The target is an archaeal type II toxin-antitoxin system toxin of the RelE/ParE family.

Target sequence: MWELKETEEFEVQFHRLSGDIQERFEEQFKQVQEDPYSIGKPLGYKWFRELKNGGIRVYYLIYDEQVLVLFVGTSDKKNQQTVINIIKHNLKMFKDFIEKGEKKL

Starting nanobody, numbered sequentially along the chain: QVQLVESGGGLVQAEGSLRLSCLVSGDLFSIRLLGWYRQAPGKQREFVARIDRDGSTEYADSVRGRFTISKDNSKKTLYLQMGSLQPEDTAVYYCRLYRLISYWGQGTQVTVSS

Computed backbone of the complex, before any changes:
Amino acid sequence: MWELKETEEFEVQFHRLSGDIQERFEEQFKQVQEDPYSIGKPLGYKWFRELKNGGIRVYYLIYDEQVLVLFVGTSDKKNQQTVINIIKHNLKMFKDFIEKGEKKL
Amino acid sequence: QVQLVESGGGLVQAEGSLRLSCLVSGDLFSIRLLGWYRQAPGKQREFVARIDRDGSTEYADSVRGRFTISKDNSKKTLYLQMGSLQPEDTAVYYCRLYRLISYWGQGTQVTVSS
């Protein structure tokens, strides 16, 4: 099973969504946990994917070596490209964070 | 680990009141969406109420105006104040901490007699 993690930014964005939307995404997160490549739309890279429910998108990155998925942002349809661009700009930062901050306490 | 423990259930007369509590051990209580669900015998678990990090609330239509969800971040405790209780409110009540995959309590029985 893959480990699921979320950034602080994702925590704020996602957990402010309506409970109904969060529940719909949770069913998809269970599928991501089993195989993150079997679900989600690739966004130019096979390891950068989008889930969608009710006009809301959730973005995640797959780290094969760590067997880990990092949830990094949400958007509506209107802000989709803006959020995708921000995530792409920060890919090195996310990777460094996962490699440095992966110590389990 | 995160653990959720409900309490405050019991037997109450119709039109009575009850206050449920859910103690959440672990971090992240103050920043998560939290909720109450219930399950009557032979029925599916249904949404009752939820409260977000800034205190905004949502209620099922069947309980709006009778139930009040609240929380105390310092005590890491979620509450459900139930008023004007009816026999139809009889169920096991569960608290939920929303995560990527949510945590659930084991439930507390509420029985409303006519």

All structures and outcomes here come from computation, and none has been measured.

The first variant makes two replacements in the binder, R50K and R96F. R50 in CDR2 lies against target G19 and forms salt bridges with D20 and E23, while R96 in CDR3 pairs with target E23 and E26. The change yields a binder predicted to grip the target less firmly than the starting design, which remains our reference. No reliable pose emerges. Lysine keeps its charge and phenylalanine has none, but their effects cannot be separated here.

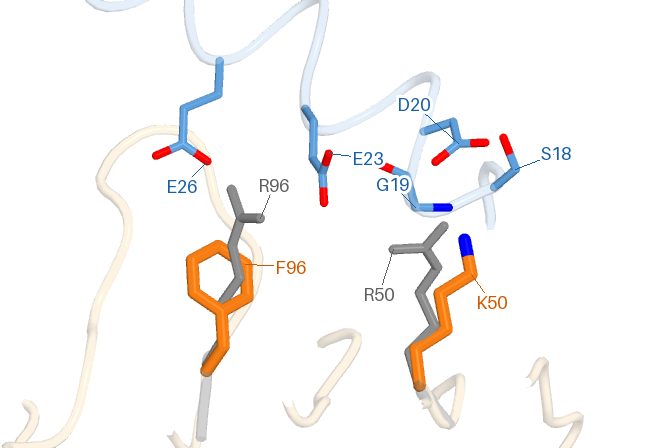
R50K and R96F overlaid on the reference pose near target G19, D20, E23 and E26, with old side chains gray, new ones orange and target residues blue. The close-ups each come from a single predicted structure, whose polar contacts are dashed; the text goes by what most predictions agree on, which may be fewer bonds.

R96L changes only the arginine that bridges target E23 and E26. This variant should bind less tightly than the reference, and its placement is uncertain. Leucine, like phenylalanine, cannot pair with a carboxylate, which suggests that these glutamates need a positive partner.

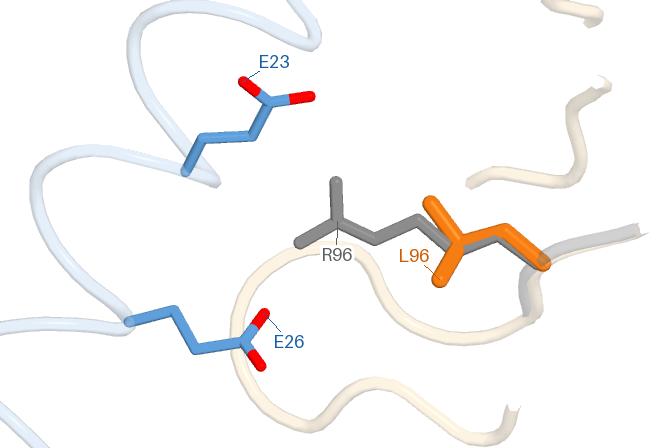
R96L overlaid on the reference pose beside target E23 and E26.

Consider L100T, at a CDR3 leucine nestled among target L4, K5, E6, F10, F29 and F71. It tends to worsen predicted binding, leaving no dependable pose. Threonine is shorter and partly polar, so it probably fills this largely hydrophobic pocket poorly.

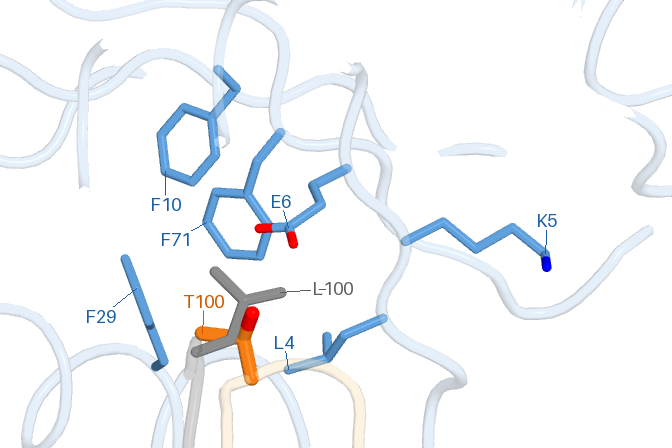
L100T among target L4, K5, E6, F10, F29 and F71.

R53N replaces a CDR2 arginine that sits near the like charge of target R16. Its computed effect on binding, judged against the reference, is a reduction, and the complex is poorly defined. Removing a repulsion would ordinarily help, so the contacts do not explain this result.

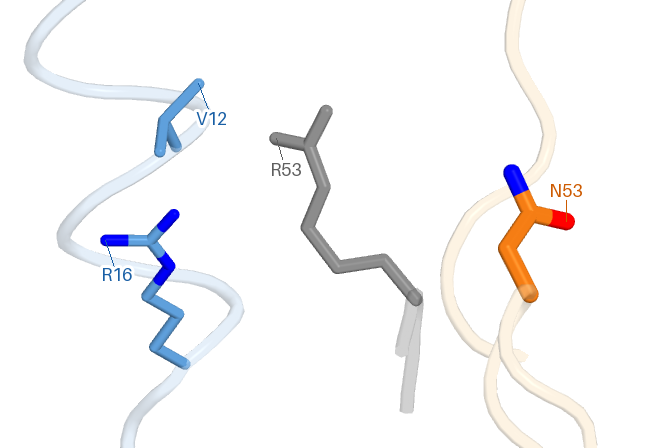
R53N near target V12 and R16.

Next come L33K and L100I. Binder L33 in CDR1 grazes target H15, G19 and Q22, and L100 occupies the hydrophobic pocket. Adding both should make binding weaker. With no trustworthy pose, either could be responsible: lysine brings a charge to the edge of the interface, and isoleucine branches closer to the backbone than leucine does.

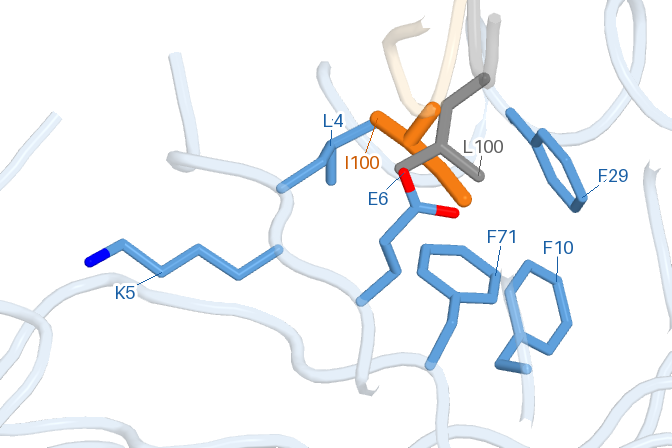
L100I among target L4, F10, F29 and F71.

R53Y and Y98L replace the arginine near target R16 and a CDR3 tyrosine that hydrogen-bonds to target E23. They yield a binder expected to hold the target less firmly than the reference, without a settled orientation. Leucine cannot supply that hydrogen bond, although the tyrosine at 53 may also matter.

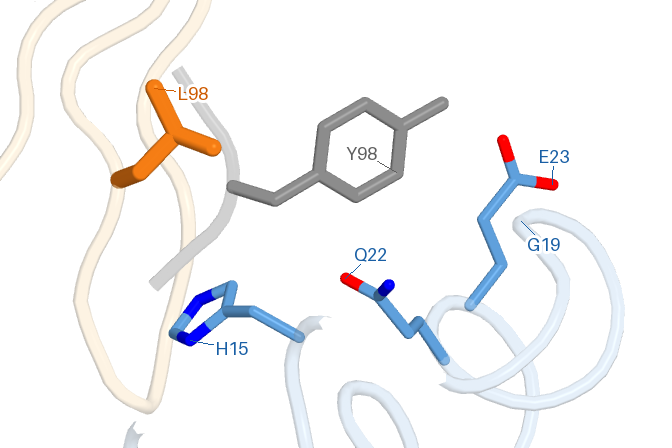
Y98L near target H15, G19, Q22 and E23.

I101F and S102G alter neighbors in CDR3. I101 rests on target K30, and S102 hydrogen-bonds to target E26 through both backbone and side chain. The variant should bind less tightly than the reference, and its docking is unresolved. Added bulk at 101 and the missing hydroxyl at 102 are both plausible causes.

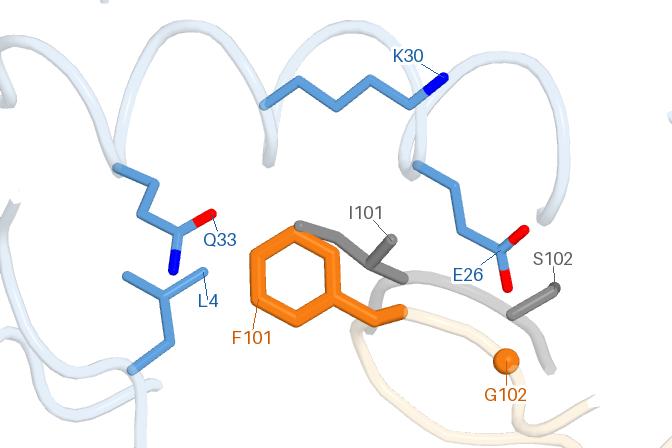
I101F and S102G near target L4, E26, K30 and Q33.

Now take I101S alone, again at the residue lying against target K30. In the prediction it worsens binding and gives no clear pose. Serine offers little nonpolar surface, so it probably loses the packing against the hydrocarbon stretch of the lysine.

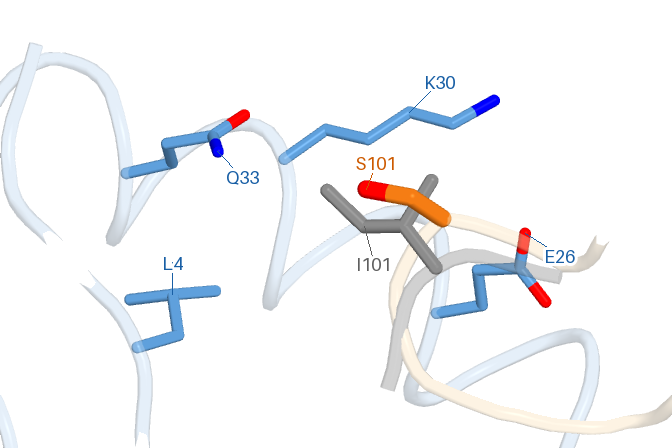
I101S overlaid on the reference pose near target L4, E26, K30 and Q33.

I101L and S102T make conservative changes at the contacts with target K30 and E26. Their modelled effect is a reduction in binding, with the binder's position left in doubt. Hydrophobic character and the hydroxyl both survive, so shape may matter at one or both sites.

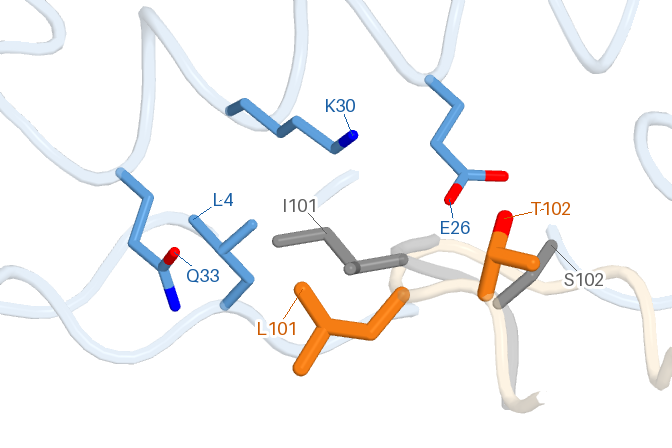
I101L and S102T overlaid on the reference pose near target E26 and K30.

S56N changes a CDR2 serine that has no stable contact with the target. Adding it should make binding tighter, and this variant becomes the reference. The asparagine makes no lasting contact either, so the interface offers no direct explanation. An influence on the loop's conformation is possible.

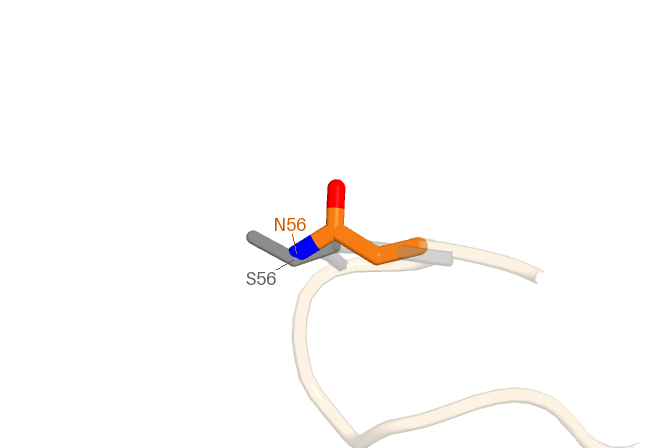
S56N, with no target residue close enough to be drawn.

With N56 in place, the next replacements are L28Y and I101M. Binder L28 in CDR1 brushes target E11, and I101 now lies against target L4 and F29 as well as K30. The pair yields a binder predicted to grip far less firmly than the reference. No convincing pose remains. Flexible methionine may fit less snugly than isoleucine, but the tyrosine could share the blame.

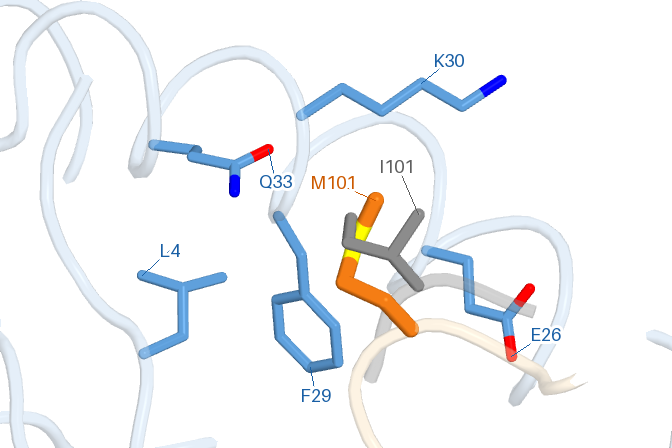
I101M near target L4, E26, F29, K30 and Q33.

Y98E is combined with I101M. Y98 leans on and hydrogen-bonds to target E23, while I101 covers target L4, F29 and K30. This variant should bind much less tightly than the reference, and it cannot be placed reliably. A glutamate facing E23 would likely be repelled, though the methionine prevents us from isolating that effect.

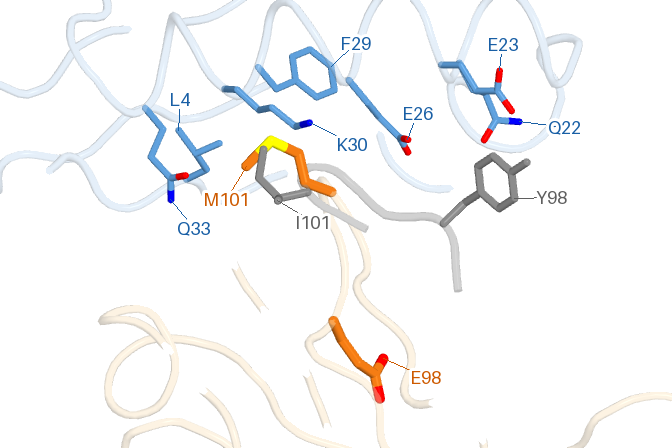
Y98E and I101M near target L4, E23, E26, F29 and K30.

Consider S102Q, at the serine hydrogen-bonded to target E26. It sharply worsens predicted binding and leaves the pose uncertain. Glutamine can donate hydrogen bonds too, but its amide probably reaches too far to reproduce the close fit of serine.

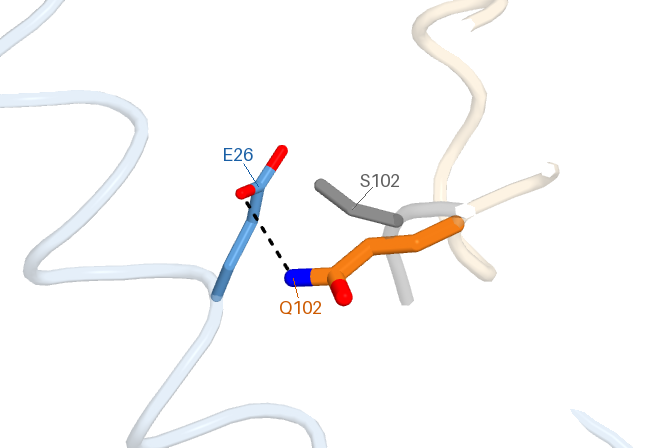
S102Q beside target E26.

L33F enlarges a binder residue that only skims target G19 and Q22. The expected effect, against the reference, is a reduction in binding. The model finds no firm placement, perhaps because the ring crowds the space beside the target helix.

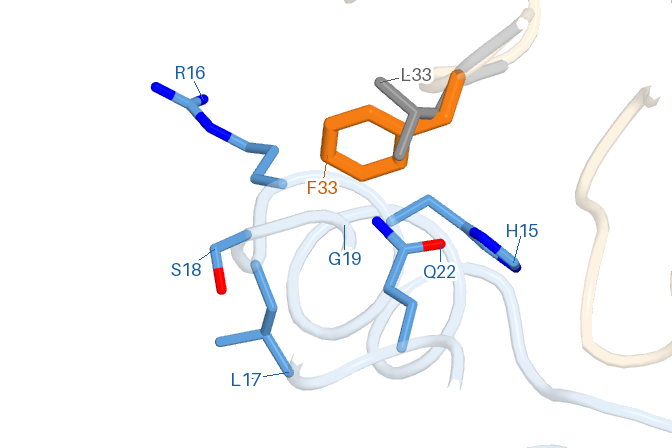
L33F overlaid on the reference pose near target H15, G19 and Q22.

R53Q returns to binder R53, which has no persistent target contact in the present reference. Adding it should make binding tighter, and it joins N56 in the new reference. Q53 hydrogen-bonds to the backbone of target H15. Glutamine may have a reach that the shorter asparagine lacked, since removing the charge was not enough in R53N. That variant still had S56, however, so the comparison is imperfect.

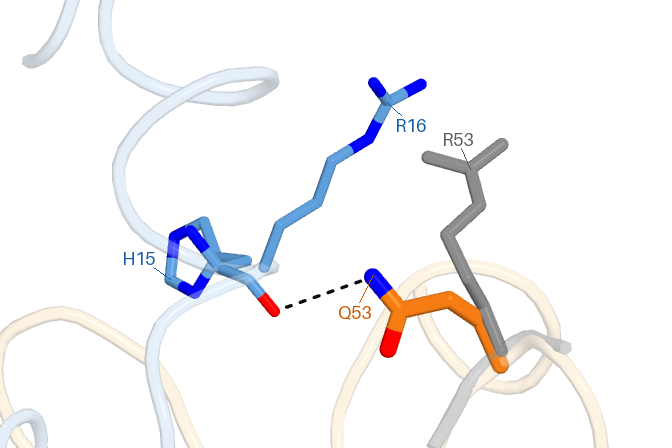
R53Q beside target H15 and R16.

R50S replaces the binder arginine that touches target G19 and pairs with D20 and E23. It yields a binder predicted to grip much less firmly than the reference, with no well-defined pose. Serine is short and neutral, so losing the salt bridges is the likely cause.

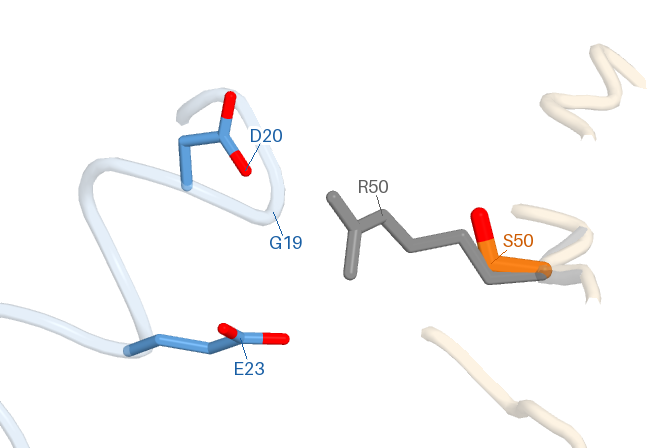
R50S overlaid on the reference pose near target G19, D20 and E23.

R99L alters a CDR3 arginine that began with a salt bridge to target E6 but now only grazes target H15 and E26. The variant should bind far less tightly than the reference, and its orientation is unresolved. Such light contacts do not account for so large a loss. Leucine may be unsuited to these polar surroundings or to the loop's shape.

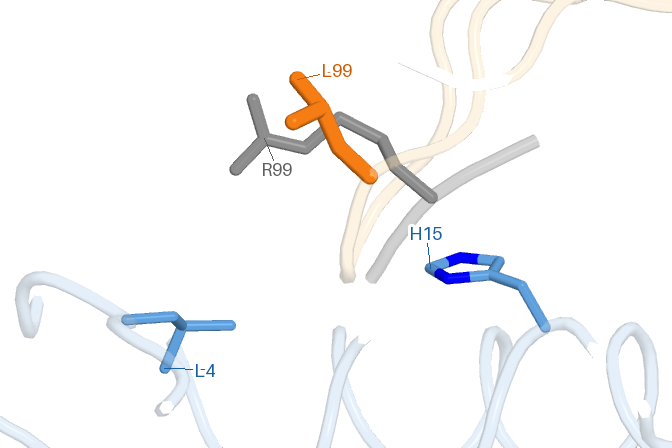
R99L near target L4 and H15.

Consider L28H with R99N. Binder L28 brushes target E11, and R99 lightly touches target H15 and E26. Together the replacements greatly improve predicted binding, and both enter the reference. H28 still only brushes E11, while N99 makes glancing contact with target E6, H15 and E26. These contacts do not explain the gain, and neither replacement can claim it alone. We can infer that a positive charge at 99 is dispensable, at least alongside H28.

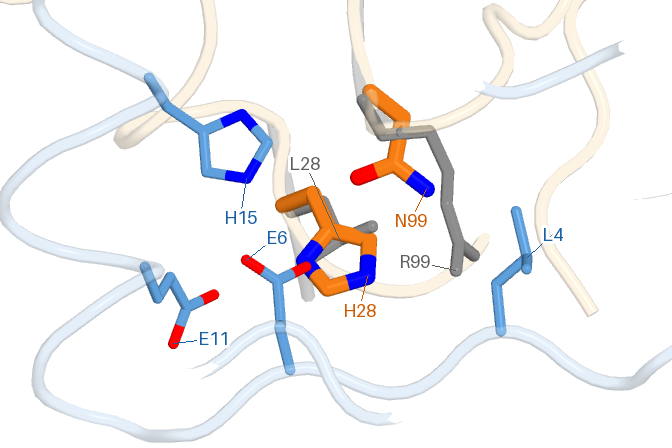
L28H and R99N near target L4, E6, E11 and H15.

L33V and S102P change the binder leucine skimming target G19 and Q22 and the serine bonded to target E26. Their computed effect on binding is a reduction, so the reference stands. V33 grazes target H15 and Q22, and P102 rests on E26 without hydrogen bonds. Binder Y98 gains packing on G19 and L100 on F14, but L100 loses L4, and binder R32 loses its salt bridge with E6. Proline has neither a backbone NH nor a hydroxyl, which plausibly contributes, although valine's share is unknown.

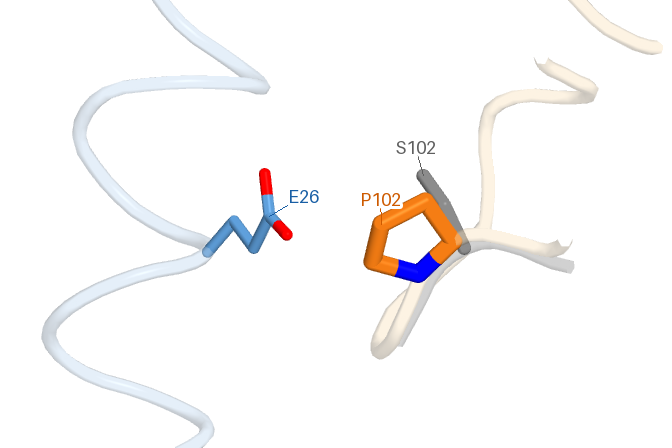
S102P beside target E26.

The best design overall carries L28H, R53Q, S56N and R99N. It is predicted to bind far better than the starting nanobody, and its interface is modelled with confidence.

Final sequence: QVQLVESGGGLVQAEGSLRLSCLVSGDHFSIRLLGWYRQAPGKQREFVARIDQDGNTEYADSVRGRFTISKDNSKKTLYLQMGSLQPEDTAVYYCRLYNLISYWGQGTQVTVSS

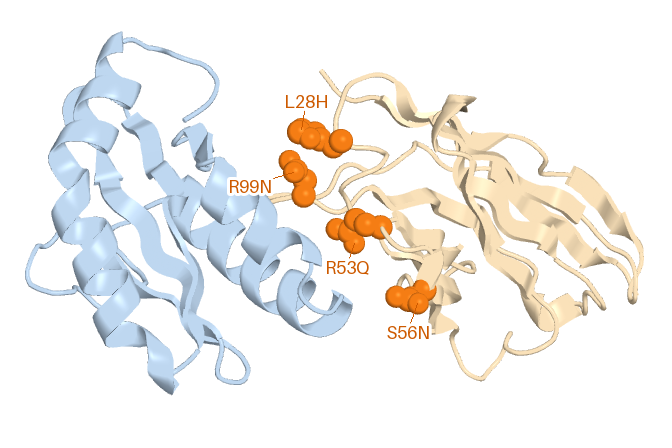
The whole final complex, with the target pale blue, the binder pale orange and the side chains that differ from the start shown as orange spheres.

The predictions favor a binder that meets the target's acidic D20, E23 and E26 with arginines at 50 and 96, supported by hydrogen bonds from Y37 and Y98 to E23 and from a small serine at 102 to E26. Beside this polar patch, they favor leucine at 100 in the pocket lined by target L4, F10, F29 and F71, and isoleucine at 101 against L4, F29 and K30. Binder R32 pairs with target E6 and E11 in the final model, though it was never varied.

The predicted gains come from polar residues around that core. Glutamine at 53 reaches the backbone of target H15 and lies against R16, which pairs with binder D54. Asparagine at 56, and histidine at 28 together with asparagine at 99, are favored for reasons the contacts leave open.

The predictions argue against neutral residues at 50 or 96, small polar ones at 100 or 101, glutamine at 102, phenylalanine at 33 and leucine at 99. An acid at 98, facing target E23, also looks unfavorable, though it was tried only as part of a pair.